Side-chain changes in a minibinder against a DUF465 protein

Target, a DUF465 domain-containing protein from Alphaproteobacteria: MPDPEALAEIEQRIAIIRDNLRELVEQAAGYSGAADEELNSDRIANQQARLDALLKERDELLKQ

Starting minibinder, 82 residues: GFKDYVREAERKAKKAETPSSIVLVLAAVLIKAIDDPGLSDDEKEAFLQVALSLIEERIGGDKKKEKRYSEQAAAVYRSLTA

In silico complex, binder last:
Amino acid sequence: MPDPEALAEIEQRIAIIRDNLRELVEQAAGYSGAADEELNSDRIANQQARLDALLKERDELLKQ
Amino acid sequence: GFKDYVREAERKAKKAETPSSIVLVLAAVLIKAIDDPGLSDDEKEAFLQVALSLIEERIGGDKKKEKRYSEQAAAVYRSLTA
């Protein structure tokens, strides 16, 4: 059974990154300027990569 | 409900001026649908397919961009539902 404190900490980090992703997408959709297109895509991809890493860490923890 | 999100997505995709803005506005509607507790998991997945179809409809003339933007929308979906 995984350590409940470690699991809770990872879930909190996941929730924070998901909130960041939501805000980035909403802001980018509101500002739809072509000049910022690649920058917005890079910022979204960065948060997605961080989230993927946390989800993998959660999966590893749950295997314990 | 689900039909309301489809109507919103269609309206916003029609109004968007650039291919990148289409993807961003559809991702925003997708997030609202994912976060709506009134939609079932099957309905959320069905909405993803609607969003992908709208991207193809508006961007299908540029296969490289269509693939890139469809993968971005799908990645947002997976990031929030995994």

The site on the target is helical. It has nonpolar residues such as L21, V25, A28, A29, I44, A45 and L51, the basic R18 and R22, the acidic E37, E38 and D42, and the polar N40, S41 and Q48. The binder meets it mainly with helices 2 and 4. All the structures and binding outcomes here are computed, not measured.

Each mutant is made from the best design so far, which I call the reference, and is compared with it. The starting design is the first reference, and every change is in the binder.

1. The S79K mutant is predicted to bind less strongly than the reference. S79, on helix 4, makes a backbone hydrogen bond to target R18. Lysine has the same backbone, so its length or charge is the likelier problem, but the mutant has no reliable modelled complex in which to check.

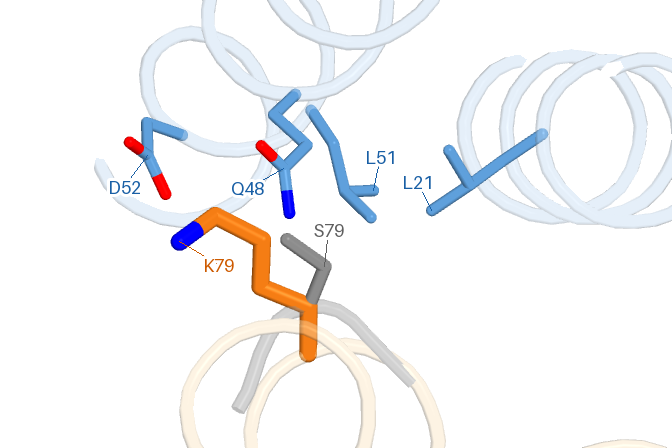
S79K near target L21, Q48, L51 and D52, with the old side chain in gray, the new one in orange and target residues in blue. Each close-up shows one of several predicted models, with close polar atoms joined by dashes; only those that persist from model to model count as bonds in the text.

2. With I31A, the complex is predicted to form less readily. I31, on helix 2, rests against target R22 and V25, and with alanine there the binder cannot be placed with confidence. A lone methyl group presumably leaves too much of that surface uncovered.

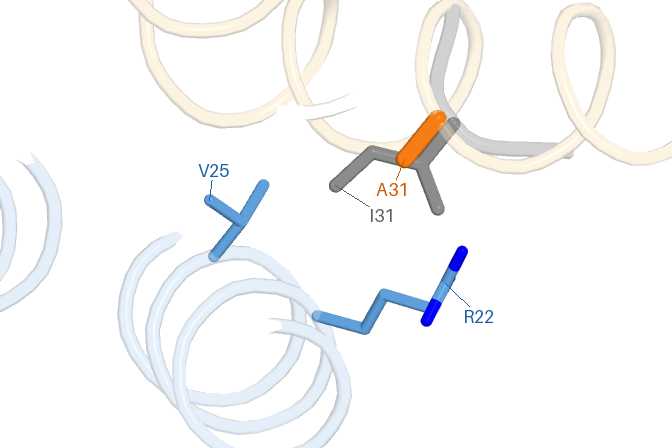
I31A beside target R22 and V25.

3. S20A is expected to improve target engagement, and it becomes the reference. Serine at this helix 2 position lies against target E37 and hydrogen bonds to it, while alanine keeps the contact without the bond. Alanine favors a helix more than serine does, which may outweigh a hydrogen bond that has to compete with water.

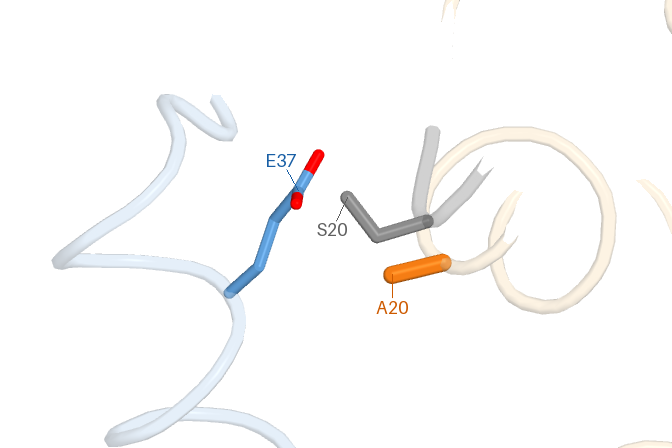
S20A next to target E37.

4. The A27L mutant is predicted to bind more strongly, and the change is carried forward. Both side chains only graze target V25 from helix 2. Elsewhere, binder R68 gains a salt bridge to target D42, binder Y69 a hydrogen bond to target E38, and binder A75 a contact with target Q48, while binder V25 leaves target A29. The benefit may therefore come from a shift in how the binder sits.

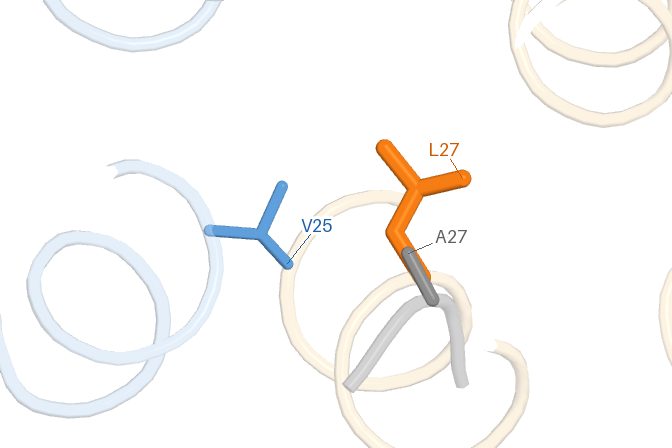
A27L with target V25.

5. After L80A, the complex is predicted to form far less readily. L80, near the end of helix 4, nestles against target R18 and L21, and the alanine version has no dependable modelled arrangement. Leucine can cover both another leucine and the hydrocarbon stem of an arginine, and alanine is likely too short for that.

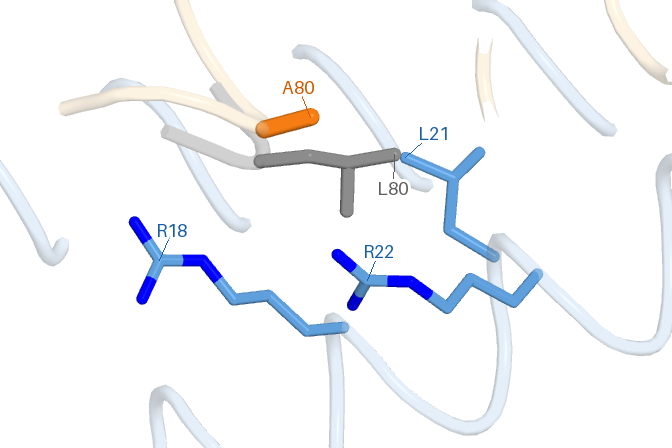
L80A among target R18, L21 and R22.

6. A75I sharply reduces predicted engagement. A75, on helix 4, sits snugly against target Q48, yet the larger isoleucine hardly meets it. Binder L24 also loses target E37, and binder R68 loses its salt bridges to target E38 and D42. My reading is that extra bulk pushes the helix out of position.

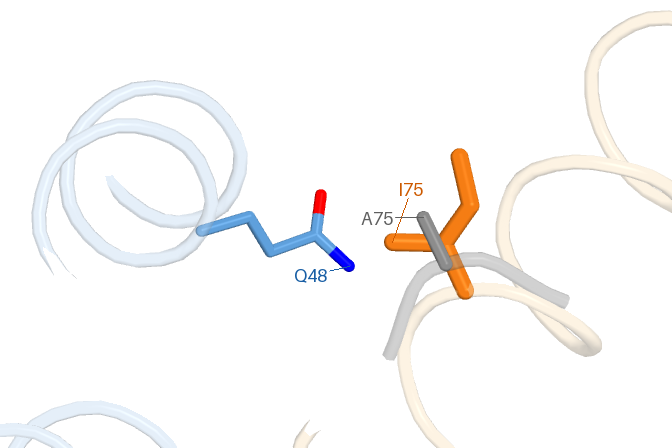
A75I beside target Q48.

7. The I31Y mutant is predicted to bind much less strongly. Isoleucine's contact with target R22 and V25 gives way to a complex too uncertain to interpret. Taken with the alanine result, this suggests a space suited to a medium aliphatic side chain, with tyrosine's ring too large.

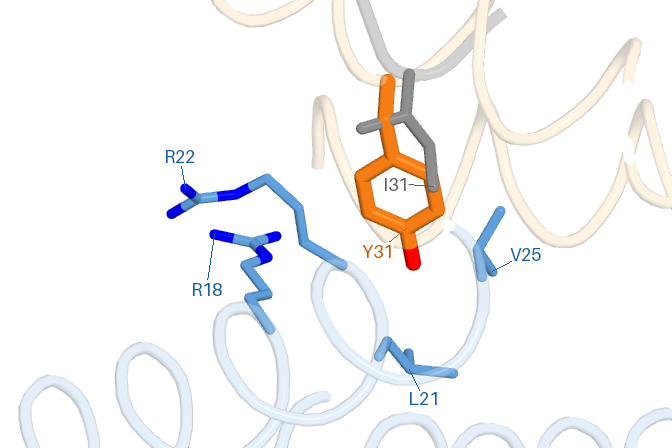
I31Y with target R18, L21, R22 and V25.

8. With D35Q, the complex is expected to form less readily. D35, on helix 2, lies against target R22 and forms a salt bridge with it. Glutamine still touches the arginine, but a neutral amide cannot pair with its charge, which likely accounts for the drop.

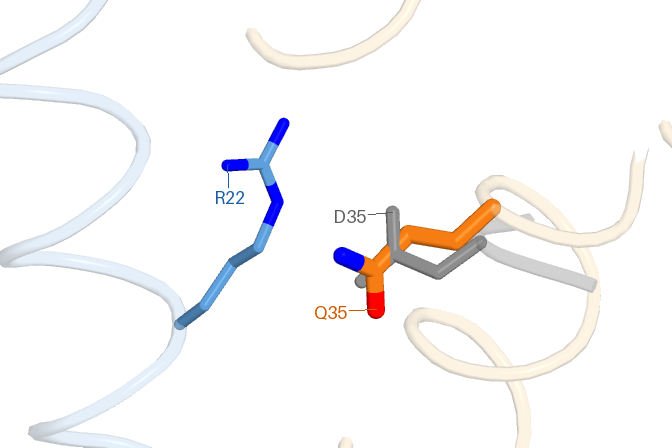
D35Q next to target R22.

9. D35R lowers predicted engagement relative to the reference. The new arginine stays in contact with target R22, but the salt bridge is replaced by positive charges close together. Lost attraction is a plausible cause, perhaps with some repulsion added.

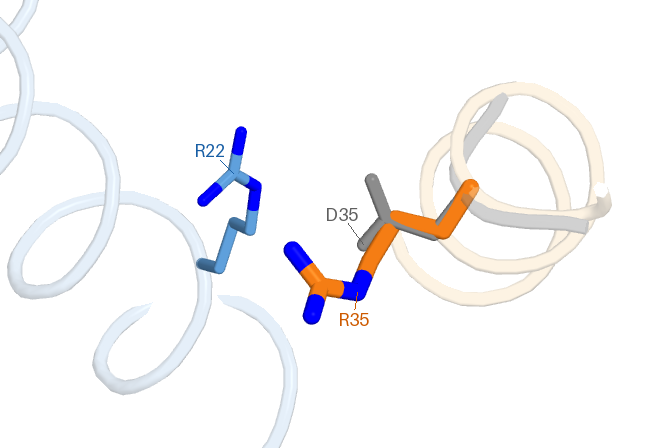
D35R next to target R22.

10. The L80Y mutant is expected to bind far less strongly. Leucine fits against target R18 and L21, whereas tyrosine yields no trustworthy placement of the binder. Since alanine also fares badly, the position seems to need something near leucine's size and shape.

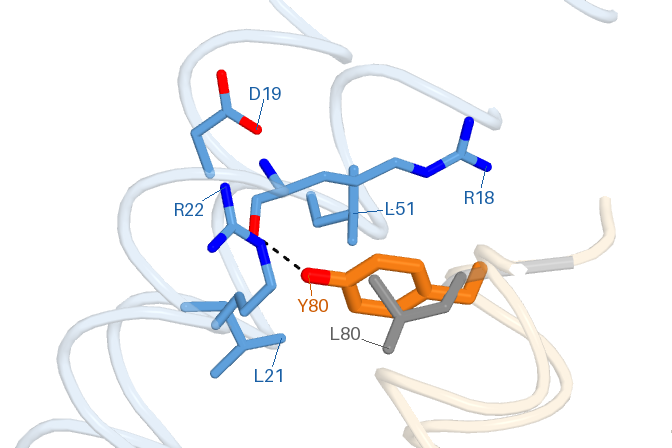
L80Y among target R18, D19, L21, R22 and L51.

11. After D35M, the modelled complex forms less readily. Methionine reaches both R18 and R22 of the target but makes no salt bridge. Binder A28 picks up target E26, and binder Y69 hydrogen bonds to target E37. Against that, binder T18 and L24 lose target E37, and binder R68 loses target D42. Wider nonpolar contact apparently does not replace the charge pair.

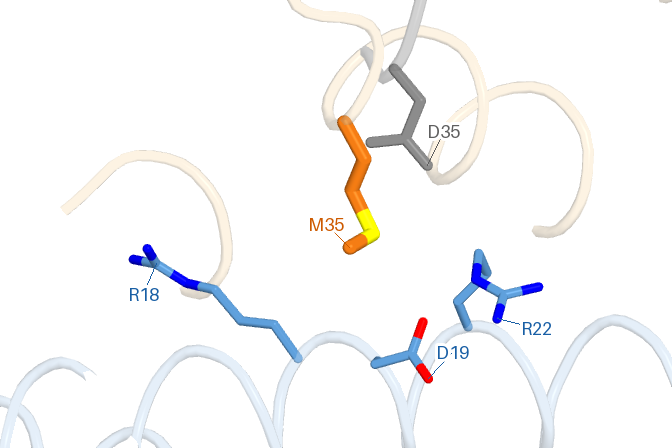
D35M with target R18, D19 and R22.

12. V76I leaves predicted engagement about the same, so the reference keeps valine. Either residue, on helix 4, only brushes target L21, I44 and Q48. Binder L24 loses target E37, and binder R68 its salt bridges to target E38 and D42. The same losses accompany A75I, so they are unlikely to explain that mutant's large drop by themselves.

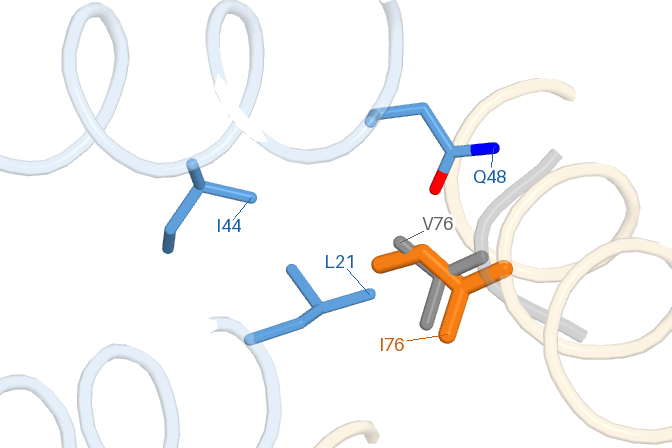
V76I near target L21, I44 and Q48.

13. The T81Q mutant is expected to bind less strongly. At the end of helix 4, threonine and glutamine both make only marginal contact with target R18, and binder R68 even gains a hydrogen bond to target S41. The contacts do not explain this result.

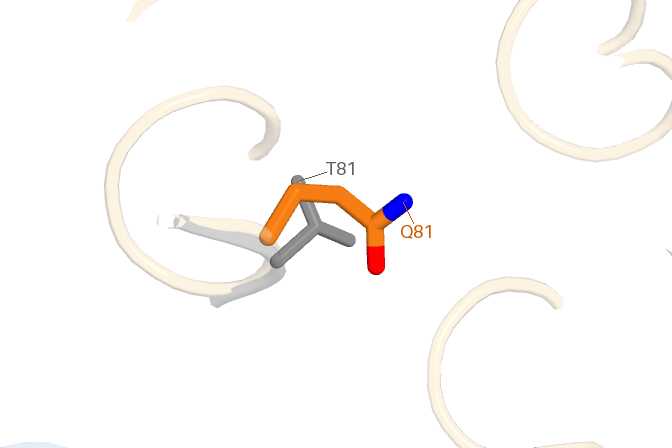
T81Q, with no target residue close enough to be drawn.

14. With D35V, the complex is predicted to form far less readily, and its geometry is uncertain. Valine cannot make aspartate's salt bridge to target R22, a failing shared by every replacement tried here. It also branches close to the backbone, which suits helices poorly and may explain the larger penalty.

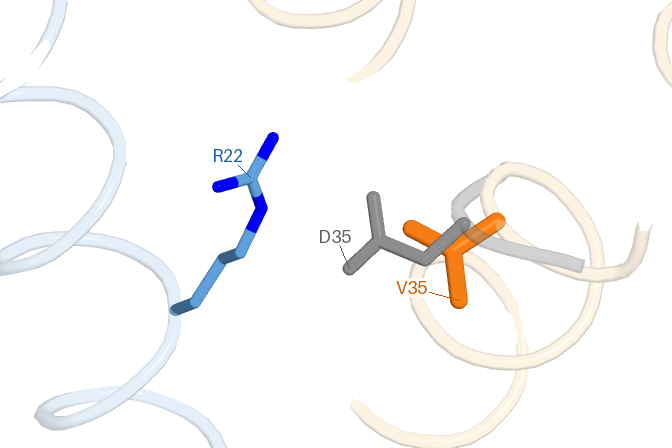
D35V beside target R22.

15. Q72L greatly improves predicted engagement and joins S20A and A27L in the reference. From helix 4, glutamine only skims target S41, I44 and A45, whereas leucine settles onto I44 and A45. Binder A20, L24 and V76 gain contacts with target E38, N40 and Q48 respectively, though binder S79 loses a hydrogen bond to target D52. The likely reason for the gain is that a nonpolar patch now has a nonpolar partner to shield it from water.

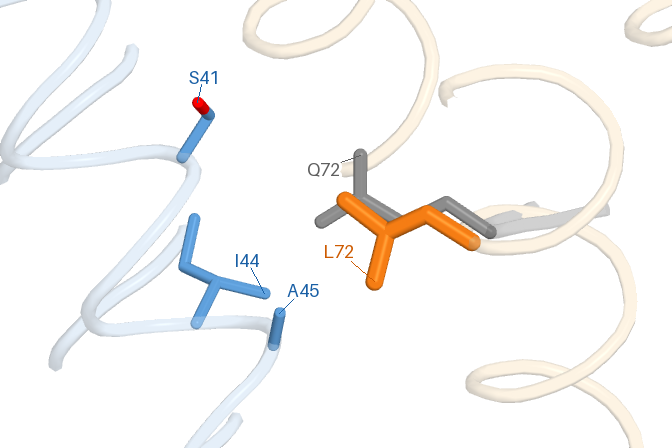
Q72L with target S41, I44 and A45.

16. The S79N mutant is predicted to bind much less strongly. In this reference, S79 has its backbone hydrogen bond to target R18, a hydrogen bond to target Q48 and contact with target L51. Asparagine keeps these, adds a bond to the Q48 backbone and reaches target L55. Farther off, however, binder A20 and Y69 lose target E38, and binder L24 loses target N40. Making room for a larger residue may unseat the other end of the interface.

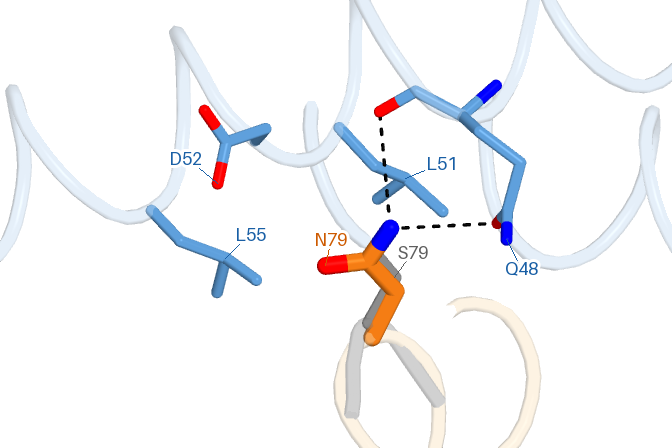
S79N among target Q48, L51, D52 and L55.

17. After A75L, the complex is expected to form far less readily. Alanine's close contact with target Q48 fades to a glancing one. Binder L24 gains target A29 and binder Y69 bonds to target E37, but binder T18 and L24 lose E37 and binder A20 loses target E38. Leucine is a good helix former and fares as poorly as isoleucine, which points to size as the trouble.

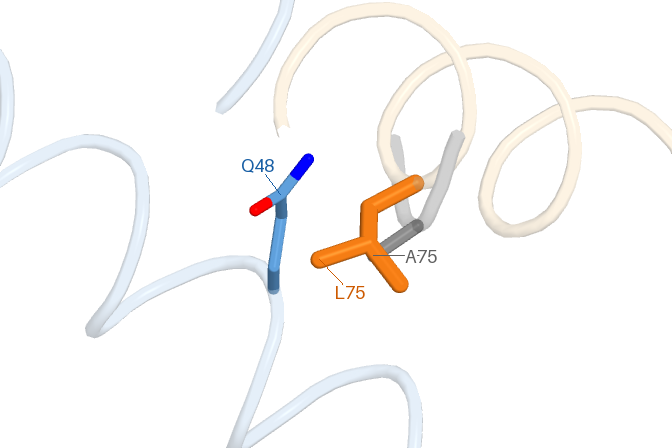
A75L beside target Q48.

18. L24I improves computed engagement and becomes the reference. L24, on helix 2, touches target A28, E37 and N40. Isoleucine keeps these and adds target A29 and S41, although binder Y69 loses its hydrogen bond to target E38. The side chains are isomers, so the gain presumably comes from a better match in shape.

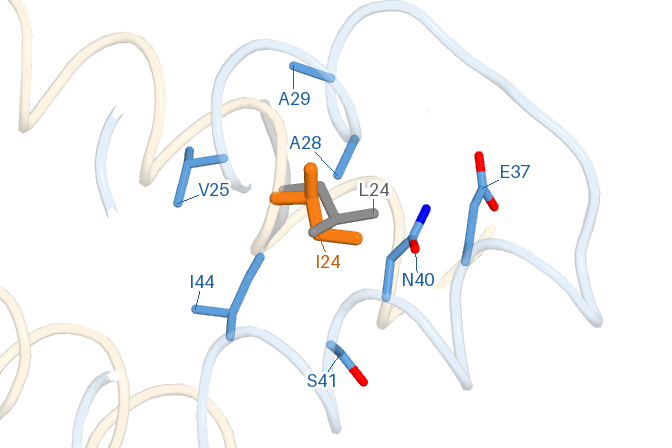
L24I with target V25, A28, A29, E37, N40, S41 and I44.

19. The I24M mutant is predicted to bind far less strongly. Methionine retains target A28, A29 and S41 and reaches I44, but lets go of E37 and N40. Binder T18 and S21 also lose target E37, and binder L27 moves from target I44 to target V25. A new backbone hydrogen bond from binder A20 to target E37 and a contact between binder V25 and target A29 do not compensate. A long, flexible chain may hold this region less well than a compact, branched one.

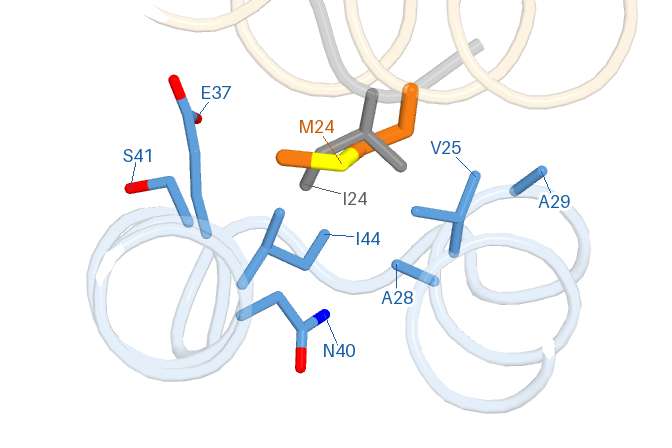
I24M with target V25, A28, A29, E37, N40, S41 and I44.

The best design overall is mutant 18, carrying S20A, L24I, A27L and Q72L. It is predicted to bind far more strongly than the starting design, and its interface is modelled with confidence.

Final sequence: GFKDYVREAERKAKKAETPASIVIVLLAVLIKAIDDPGLSDDEKEAFLQVALSLIEERIGGDKKKEKRYSELAAAVYRSLTA

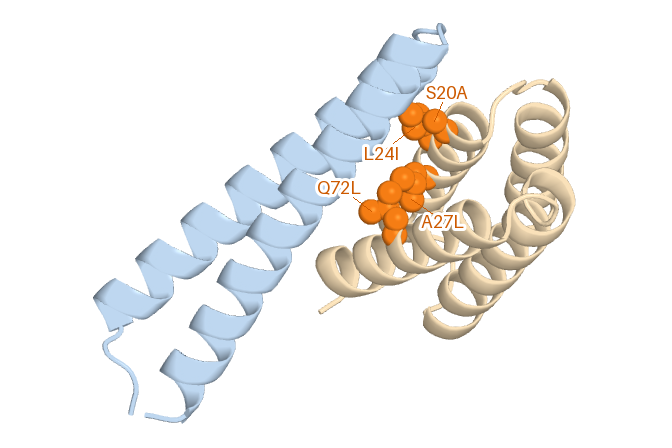
The final complex, with the target in pale blue, the binder in pale orange and the side chains that differ from the start as orange spheres.

For this target, the predictions favor aliphatic side chains of well-matched size along the binder's helices 2 and 4. That means isoleucine at 24 against target A28, A29 and their neighbors, isoleucine at 31 against target R22 and V25, and leucine at 80 against target R18 and L21. Leucine at 72, over target I44 and A45, gives the largest predicted gain. Leucine is also preferred to alanine at 27, and alanine to serine at 20.

Around that core, they favor aspartate at binder position 35 to pair with target R22, and small residues facing target Q48, namely alanine at 75 and serine at 79. In the final model, binder K65 and R68 also form salt bridges with target E38 and D42 respectively, though no mutant tests those positions directly.

The predictions argue against neutral or positive residues at 35, added bulk at 75 or 79, alanine or tyrosine at 31 or 80, methionine at 24 and glutamine at 81. They also favor judging a change across the whole interface, since a side chain can gain contacts of its own while predicted binding falls.